# An antibody Fv against a CdiI immunity protein

## The starting interface

The target is a CdiI immunity protein domain-containing protein, or possibly one domain of it.

Target sequence: MTMKRVLLKGEFFAEWDGTLDEAAALAGVPVGDLAFHPDDLLAEVQELRRQAYRTESDPLRLEAEFDAIATGTEPDLEAWVAAVQAIKERYPLPQS

Starting Fv: VH: DVQLQESGPSLVKPSQTLSLTCSVTGDSISNGDWSWIRKFPGNRLEYMGYVNDDGFTYYNPSLKSRISITRDTSKNQYYLDLNSVTTEDTATYYCANYYFDYWGQGTLVTVSA VL: DIVLTQSPATLSVTPGNSVSLSCRASQSIFDELHWYQQKSHESPRLLIKFASFLNSGIPSRFSGSGSGTDFTLSINSVETEDFGMYFCQQGVFAPFTFGGGTKLEIK

Computed backbone of the complex, before any changes:
């Protein structure tokens, strides 16, 4: 987990590298009054997606592009598209 | 407060190696990925490549045989080497983090006889 | 490579009016479209990430929309400080690519 800003009723409260449940217990506040800063949630999703693209989807695209060159055809990107979609579903953007 | 600053020569002769340094403050280059981008005359931007937190690199295939990106974590610096330059390599060179929310000021490198 | 096509190439506007800038991708880039502003002799400045997320410190008159292949940057009530170049960039697959830019200039 990375350090994220925690908001208490929408105002900056603390930086925290744990869960909101842990922060609420430690601070003695209702967990429903706490939220992570949306920019920090977005940055976290961005990093998780980057790591997944590197290991899961990029190789599929490179293989399709190599095969197309080798056969003189258009690349078949179906597997790559499916992998990217799965990664985005696994790590959805936070509510904007 | 993350800051990036490019340094290196402003003039390079054809066939030589263009070598640039990016000095990073406010974050460790052991965290995340660190990129080079260039902007040609006429406002075309080209992504050149990165070095990641494990020291592995990615290079744009258009530059693959000519480009090297390295780092020195003890100096908190990373480097661009571009071999066998031609006048087509004249551009403003930027360092940036992977997500391009922090950029250096850019350094113009002219390749001319 | 994924090609990003920006239009128009130049957009002349009187301050106070609103404008929209287009970016079209040669294939789906899902939500991974980012917008930058670059003024003369300055570095690019990130405005919008993931098509619609306003970057910290960017005025709320900037907004972004779109997904897949068609994306729009909108500026409500253009101010004199907004004139300059605007670039879109895809972050789906390396090499990441940039659009050719739209120059926003005073009419």

Numbering runs sequentially along each chain and follows no antibody scheme. All structures and binding effects here are model predictions, not experimental findings.

The Fv sits against a mostly helical surface. Heavy-chain D33 forms a salt bridge with target R50, while heavy-chain Y98 and Y99 gather around target Q46, E47 and R50.

The light chain covers more ground. Its F30 and V92 lie on the hydrophobic patch of target W80, V81 and V84, and its D31 and E32 meet target R49, Y53 and K88. Light-chain F50 and F53 rest against target L42 and the loop residue L93, and light-chain F93 against target D58, R61 and L62.

Each trial mutates the baseline, the best design up to that point.

## Polar contacts along the target helices

Trial 1 is light-chain E32Y. The glutamate lies against target Y53, hydrogen bonds to it and forms a salt bridge with target K88. Given E32Y, the model expects greatly diminished binding, and the baseline stays. The variant has no reliable pose. A bulky, neutral ring is likely a poor substitute for a carboxylate beside the lysine.

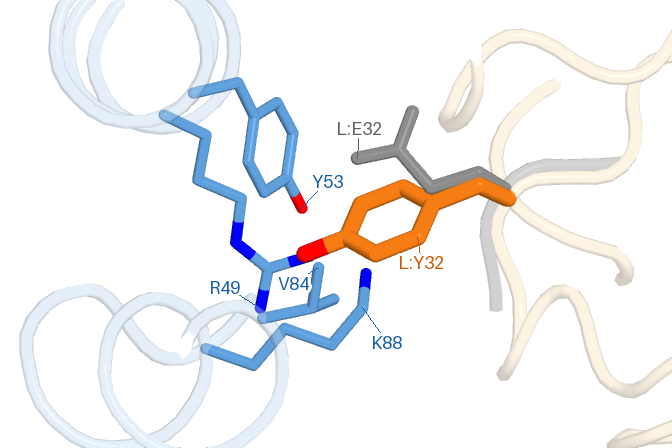
Light-chain E32Y laid onto the earlier pose, with the old side chain gray, the new one orange and target R49, Y53, V84 and K88 blue. Only one of the repeated predictions is pictured each time, with dashes for its possible hydrogen bonds; a bond that most other predictions lack is treated as absent in the text.

Trial 2 is heavy-chain N52S, in CDR-H2, where the asparagine only grazes target R54. The N52S variant probably binds the target better, and it becomes the baseline. Serine makes no lasting contact. Elsewhere, light-chain Q27 gains a hydrogen bond to target R61 and light-chain F30 reaches target W80, while heavy-chain Y99 loses its bond to the target Q46 backbone. The smaller side chain may let the Fv settle differently.

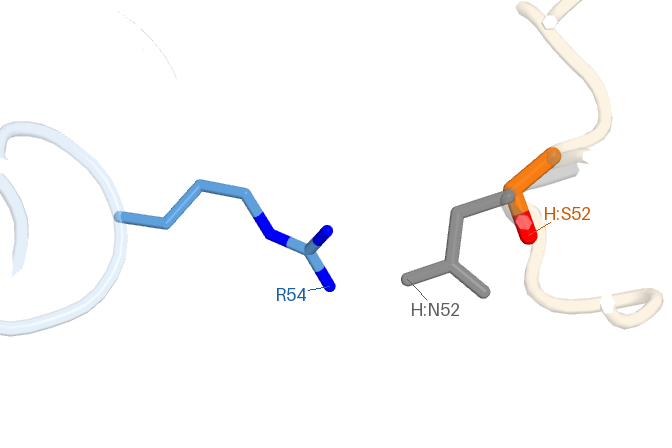
Heavy-chain N52S with target R54.

Trial 3 combines heavy-chain Y99H with light-chain A51V and N55Q. Y99 rests on target Q46 and hydrogen bonds to E47, while the light-chain pair make no steady contact. According to the prediction, this variant binds better than the baseline, so all three mutations carry forward.

Heavy-chain H99 hydrogen bonds to both target Q46 and E47 and lies against Q46 and R50. Light-chain V51 stays clear of the target, and Q55 skims target D39 and L42. Light-chain K49 gains a hydrogen bond to target Q46 and the S56 backbone gains one to target D39, though light-chain D31 leaves target L93. A compact ring that can donate and accept hydrogen bonds plausibly suits this polar spot, but histidine's share of the gain is not isolated.

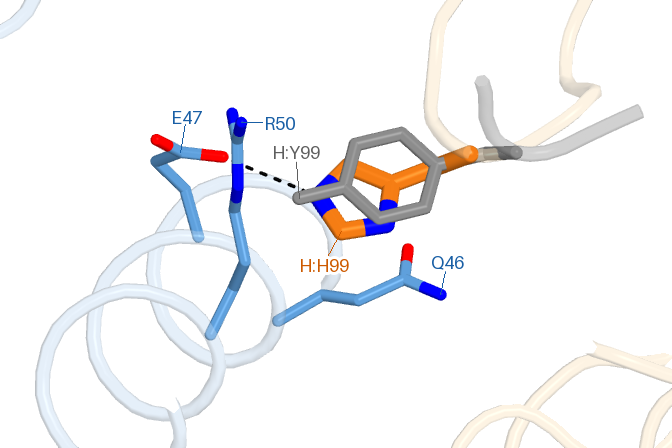
Heavy-chain Y99H with target Q46, E47 and R50.

## CDR-L2 and the hydrophobic patches

Trial 4 is light-chain F50V. The phenylalanine sits against target L42, Q46 and L93. Given valine here, the model expects much weaker binding, and F50 stays. Valine still meets target Q46 and L93 but misses L42. The hydrogen bonds from heavy-chain H99 to target Q46 and from the light-chain S56 backbone to target D39 also go, suggesting that the ring helps position its neighbors.

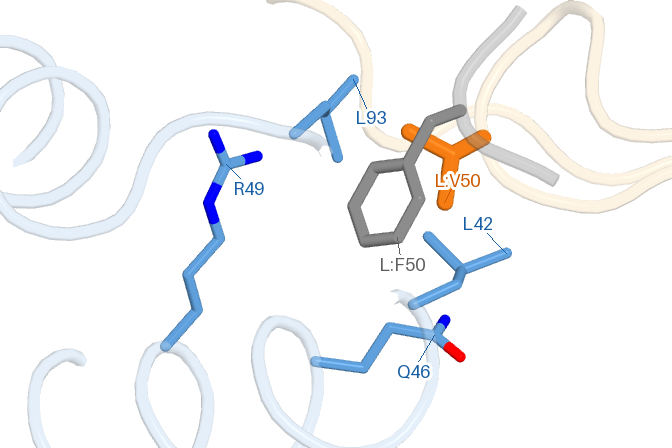
Light-chain F50V with target L42, Q46, R49 and L93.

Trial 5, light-chain F50Y, adds a hydroxyl to the same ring against target L42, Q46 and L93. The F50Y variant probably binds far worse and is dropped. Tyrosine keeps those contacts, yet heavy-chain H99 loses its hydrogen bonds to target Q46 and E47, and the light-chain S56 backbone loses its bond to target D39. An aromatic ring alone seems insufficient, perhaps because the hydroxyl forces a small shift.

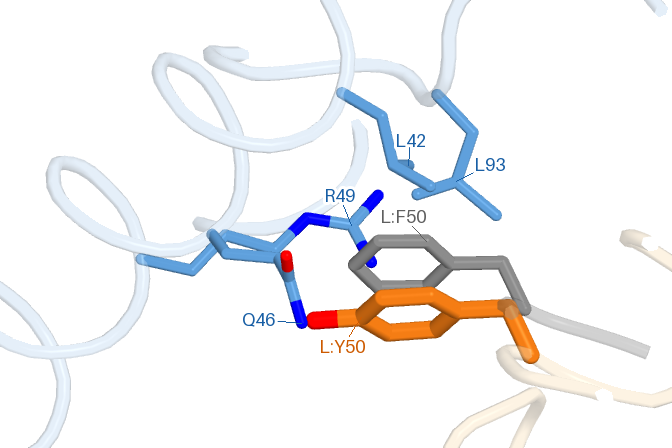
Light-chain F50Y with target L42, Q46, R49 and L93.

Trial 6 combines heavy-chain Y50R with light-chain S56D and V92L. Y50 hydrogen bonds to target R54, S56 hydrogen bonds to target D39, and V92 lies on target W80 and V84. The prediction puts binding far below the baseline, and none of the mutations is kept. The new arginine sits near target R54 and the new aspartate near target D39, so charge repulsion is a likely cost. The leucine adds contact with target Y53, but light-chain F30 comes off target W80 and V81.

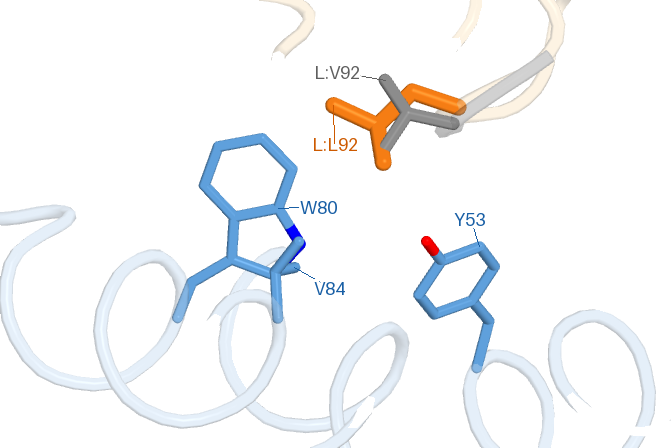
Light-chain V92L with target Y53, W80 and V84.

Trial 7 is light-chain F50L, again replacing the ring on target L42, Q46 and L93. With leucine, the model expects sharply diminished binding, so the baseline holds. Leucine touches the same residues, but the hydrogen bonds lost with tyrosine are lost again. Taken together, valine, tyrosine and leucine suggest that phenylalanine's exact shape supports the surrounding polar contacts.

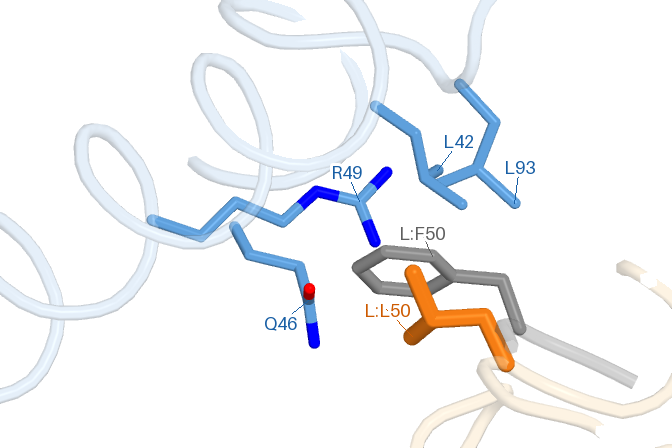
Light-chain F50L with target L42, Q46, R49 and L93.

Trial 8 is light-chain F30S. This CDR-L1 ring spreads across target W80, V81, V84, Q85 and K88. The F30S variant probably binds much worse and is set aside. Serine only brushes target V84 and K88, and light-chain F50 loses touch with target L42. A small polar group likely leaves the hydrophobic patch uncovered.

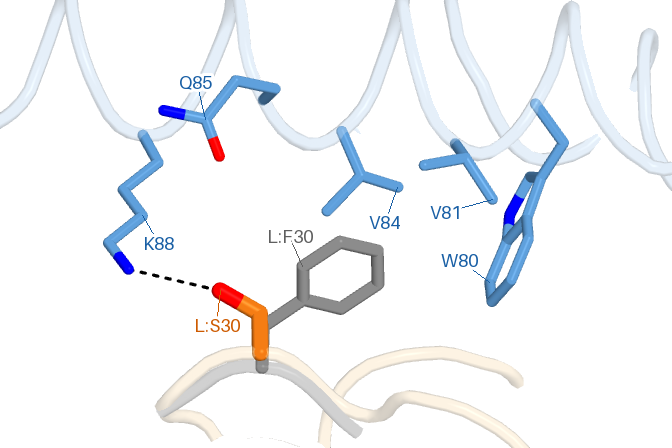
Light-chain F30S with target W80, V81, V84, Q85 and K88.

Trial 9 is light-chain V92T, in CDR-L3, where valine contacts target W80 and V84. According to the prediction, the variant binds far worse than the baseline, which keeps V92. The model cannot place the variant with confidence. Threonine has nearly the shape of valine, so the likely cost is a hydroxyl pressed against a nonpolar surface.

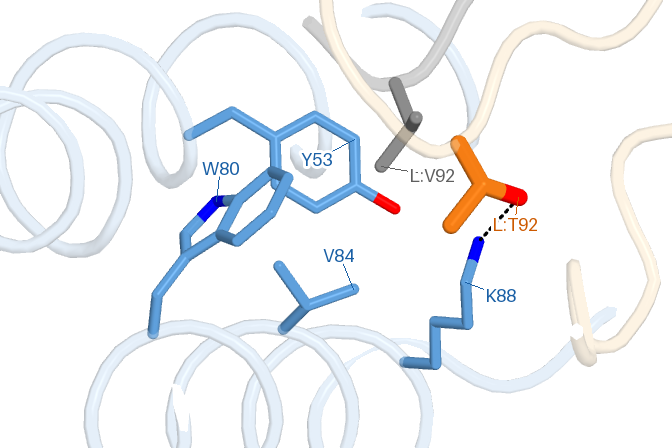
Light-chain V92T with target Y53, W80, V84 and K88.

## Across the heavy- and light-chain loops

Trial 10 combines heavy-chain H99Y with light-chain S28D and F53L. H99 hydrogen bonds to target Q46 and E47 and rests on Q46 and R50. S28 grazes target W80, and F53 covers target L42, L93, P94 and S96. Given these mutations, the model expects greatly reduced binding, and none carries forward. No dependable pose emerges, so contacts cannot explain the result. Earlier designs dock with Y99, which hints that the reversion is not the whole cause.

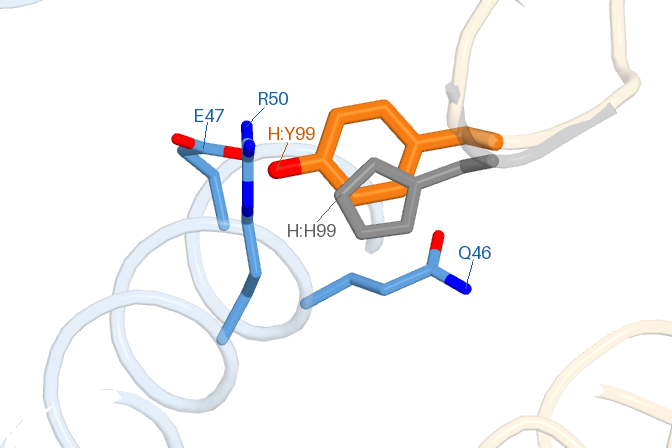
Heavy-chain H99Y laid onto the earlier pose, with target Q46, E47 and R50.

Trial 11 combines heavy-chain Y50Q with light-chain F30M and V92I. Y50 hydrogen bonds to target R54, while F30 and V92 share the patch around target W80 and V84. This variant probably binds far worse, and the baseline stands. The Fv shifts, leaving none of the new residues in steady contact. Heavy-chain D33 loses its salt bridge to target R50, and heavy-chain H99 loses its bond to target E47. Hydrophobicity alone may not hold the patch, although the heavy-chain mutation could also be responsible.

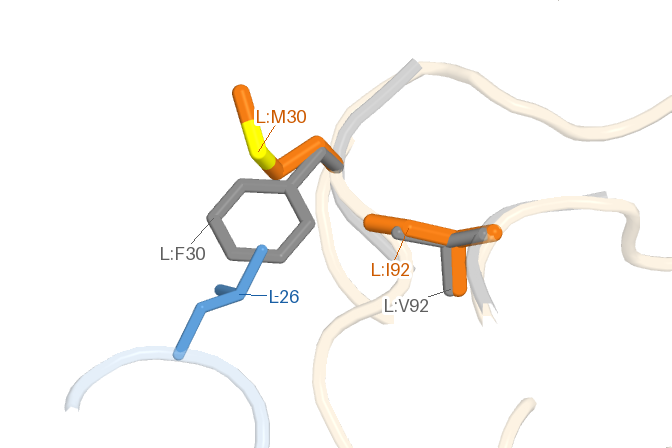
Light-chain F30M and V92I with target L26, the old binder laid onto the new pose.

Trial 12 combines light-chain F30E, F50I and F93G. F30 covers the target W80 patch, F50 meets target L42, Q46 and L93, and F93 lies along target D58, R61 and L62. Predicted binding is far worse than the baseline's, and the variant is discarded. Its pose is uncertain. Removing rings from separate patches, while putting a charge on a hydrophobic one, plausibly leaves too little to seat the Fv.

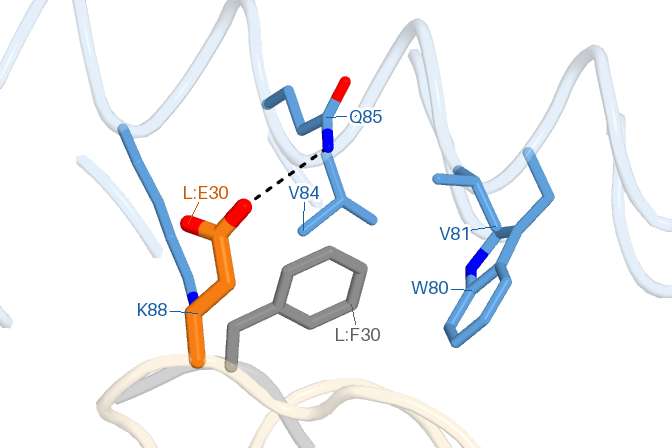
Light-chain F30E with target W80, V81, V84, Q85 and K88.

## The R61 side and the D39 side

Trial 13 is light-chain Q27G, at a glutamine that hydrogen bonds to target R61. Given Q27G, the model expects improved binding, and this becomes the baseline. Glycine has no steady contact, but light-chain I2 now rests on target R61. Heavy-chain H99 settles against target E47, although heavy-chain D33 also nears that like charge and light-chain F50 leaves target L42. The glutamine's bond appears dispensable, and extra room or loop flexibility may allow a better fit.

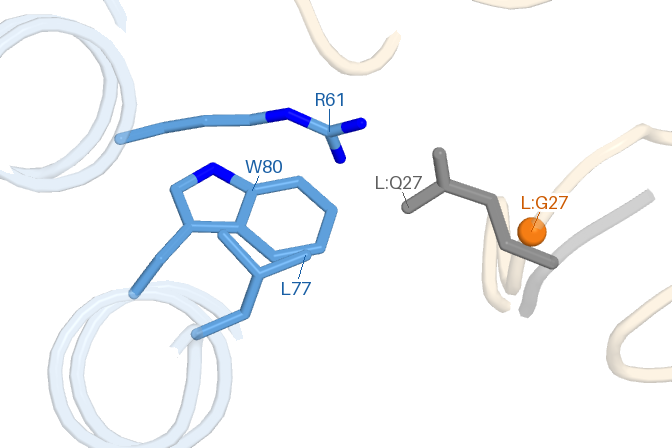
Light-chain Q27G with target R61, L77 and W80.

Trial 14 combines heavy-chain F56V and Y98K with light-chain F93L. F56 lies on target R54, Y98 on target R50, and F93 on target D58, R61 and L62. The variant probably binds about equally well, so the baseline is unchanged. The valine loses target contact, while the lysine lies against target E47 and makes a backbone hydrogen bond with target R50. The leucine keeps target D58 and R61 but not L62. Light-chain F50 regains target L42 as light-chain I2 leaves target R61. These positions may be tolerant, or gains and losses may cancel.

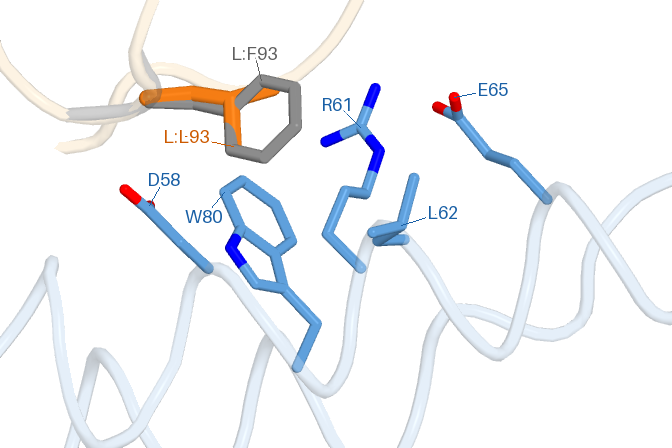
Light-chain F93L with target D58, R61, L62, E65 and W80.

Trial 15 combines light-chain K49T, F50L and F93N. K49 hydrogen bonds to target Q46, F50 contacts target Q46 and L93, and F93 contacts target D58, R61 and L62. According to the prediction, binding is far worse than the baseline's, and nothing is kept. There is no trustworthy pose to inspect. F50L alone is predicted to be very costly in trial 7, so this result says little about the other mutations.

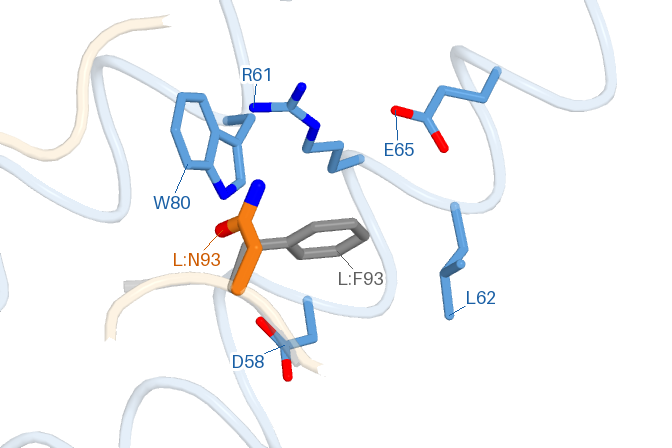
Light-chain F93N laid onto the earlier pose, with target D58, R61, L62, E65 and W80.

Trial 16 is light-chain Q55K, where the glutamine only skims target D39 and L42. With lysine, the model expects essentially unaltered binding, and Q55 stays. The lysine forms a salt bridge with target D39, while heavy-chain H99 no longer rests against target E47. A charge pair at the rim, where water competes for both partners, may add little.

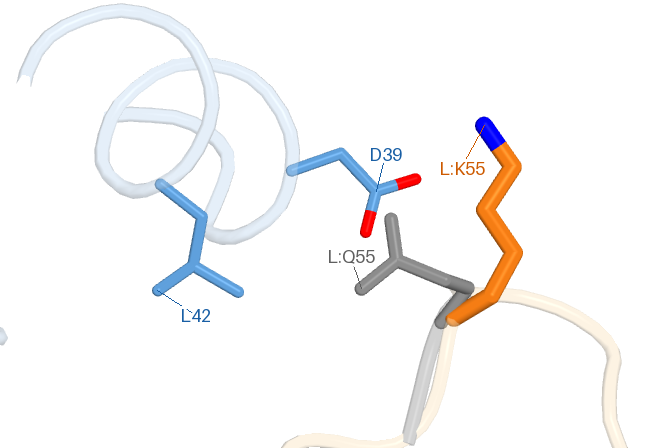
Light-chain Q55K with target D39 and L42.

Trial 17 combines heavy-chain Y50R with light-chain F53Y and V92F. Y50 lightly touches target R50 and R54, F53 lies on target L42, L93 and S96, and V92 on target Y53, W80 and V84. This variant probably binds far worse and is not carried forward.

The new tyrosine hydrogen bonds to the target P38 backbone and trades target L93 for P94. The phenylalanine keeps valine's partners, and light-chain E32 gains a salt bridge with target K88. However, the new arginine sits near the like charge of target R50. Repulsion fits both Y50R variants, though each also changes light-chain V92, so neither isolates a cause.

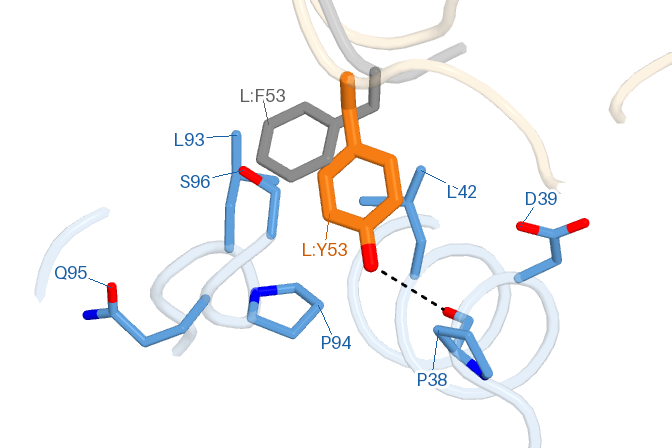
Light-chain F53Y with target P38, D39, L42, L93, P94, Q95 and S96.

## The whole interface

The best design comes from trial 13 and carries heavy-chain N52S and Y99H with light-chain Q27G, A51V and N55Q. It is predicted to bind far better than the starting Fv, with a confidently modelled interface.

Final Fv: VH: DVQLQESGPSLVKPSQTLSLTCSVTGDSISNGDWSWIRKFPGNRLEYMGYVSDDGFTYYNPSLKSRISITRDTSKNQYYLDLNSVTTEDTATYYCANYHFDYWGQGTLVTVSA VL: DIVLTQSPATLSVTPGNSVSLSCRASGSIFDELHWYQQKSHESPRLLIKFVSFLQSGIPSRFSGSGSGTDFTLSINSVETEDFGMYFCQQGVFAPFTFGGGTKLEIK

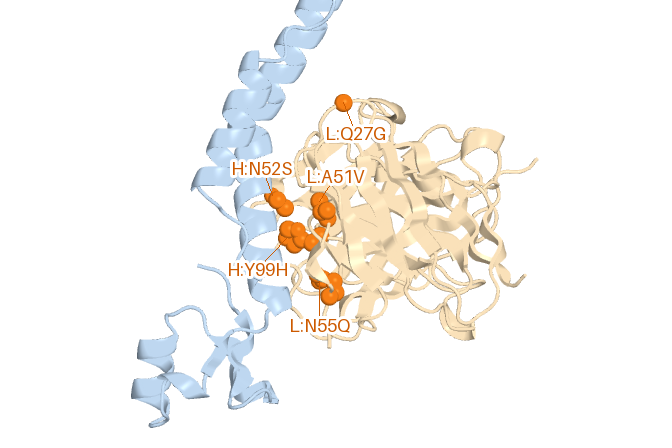
The final complex, with the target pale blue, the binder pale orange and side chains that differ from the start as orange spheres.

The predictions favor nonpolar cover for the target W80 and V84 patch, from phenylalanine at light-chain 30 and valine at light-chain 92. Against target Q46 and L93 they favor phenylalanine specifically at light-chain 50. Light-chain F53 and F93 extend the packing, and leucine may be tolerated at light-chain 93.

Among polar contacts, the favored design has acidic light-chain D31 and E32 facing target R49, Y53 and K88, and heavy-chain D33 paired with target R50. Heavy-chain H99 and light-chain K49 supply hydrogen bonds around target Q46 and E47, as light-chain S56 does at target D39. Small residues are favored at heavy-chain 52 and light-chain 27, even without contacts of their own.

The predictions argue against polar groups on the hydrophobic patch, reshaping light-chain F50, and tyrosine in place of light-chain E32. On evidence from combined mutations only, they also disfavor positive charge near target R50 and R54 at heavy-chain 50, and negative charge beside target D39.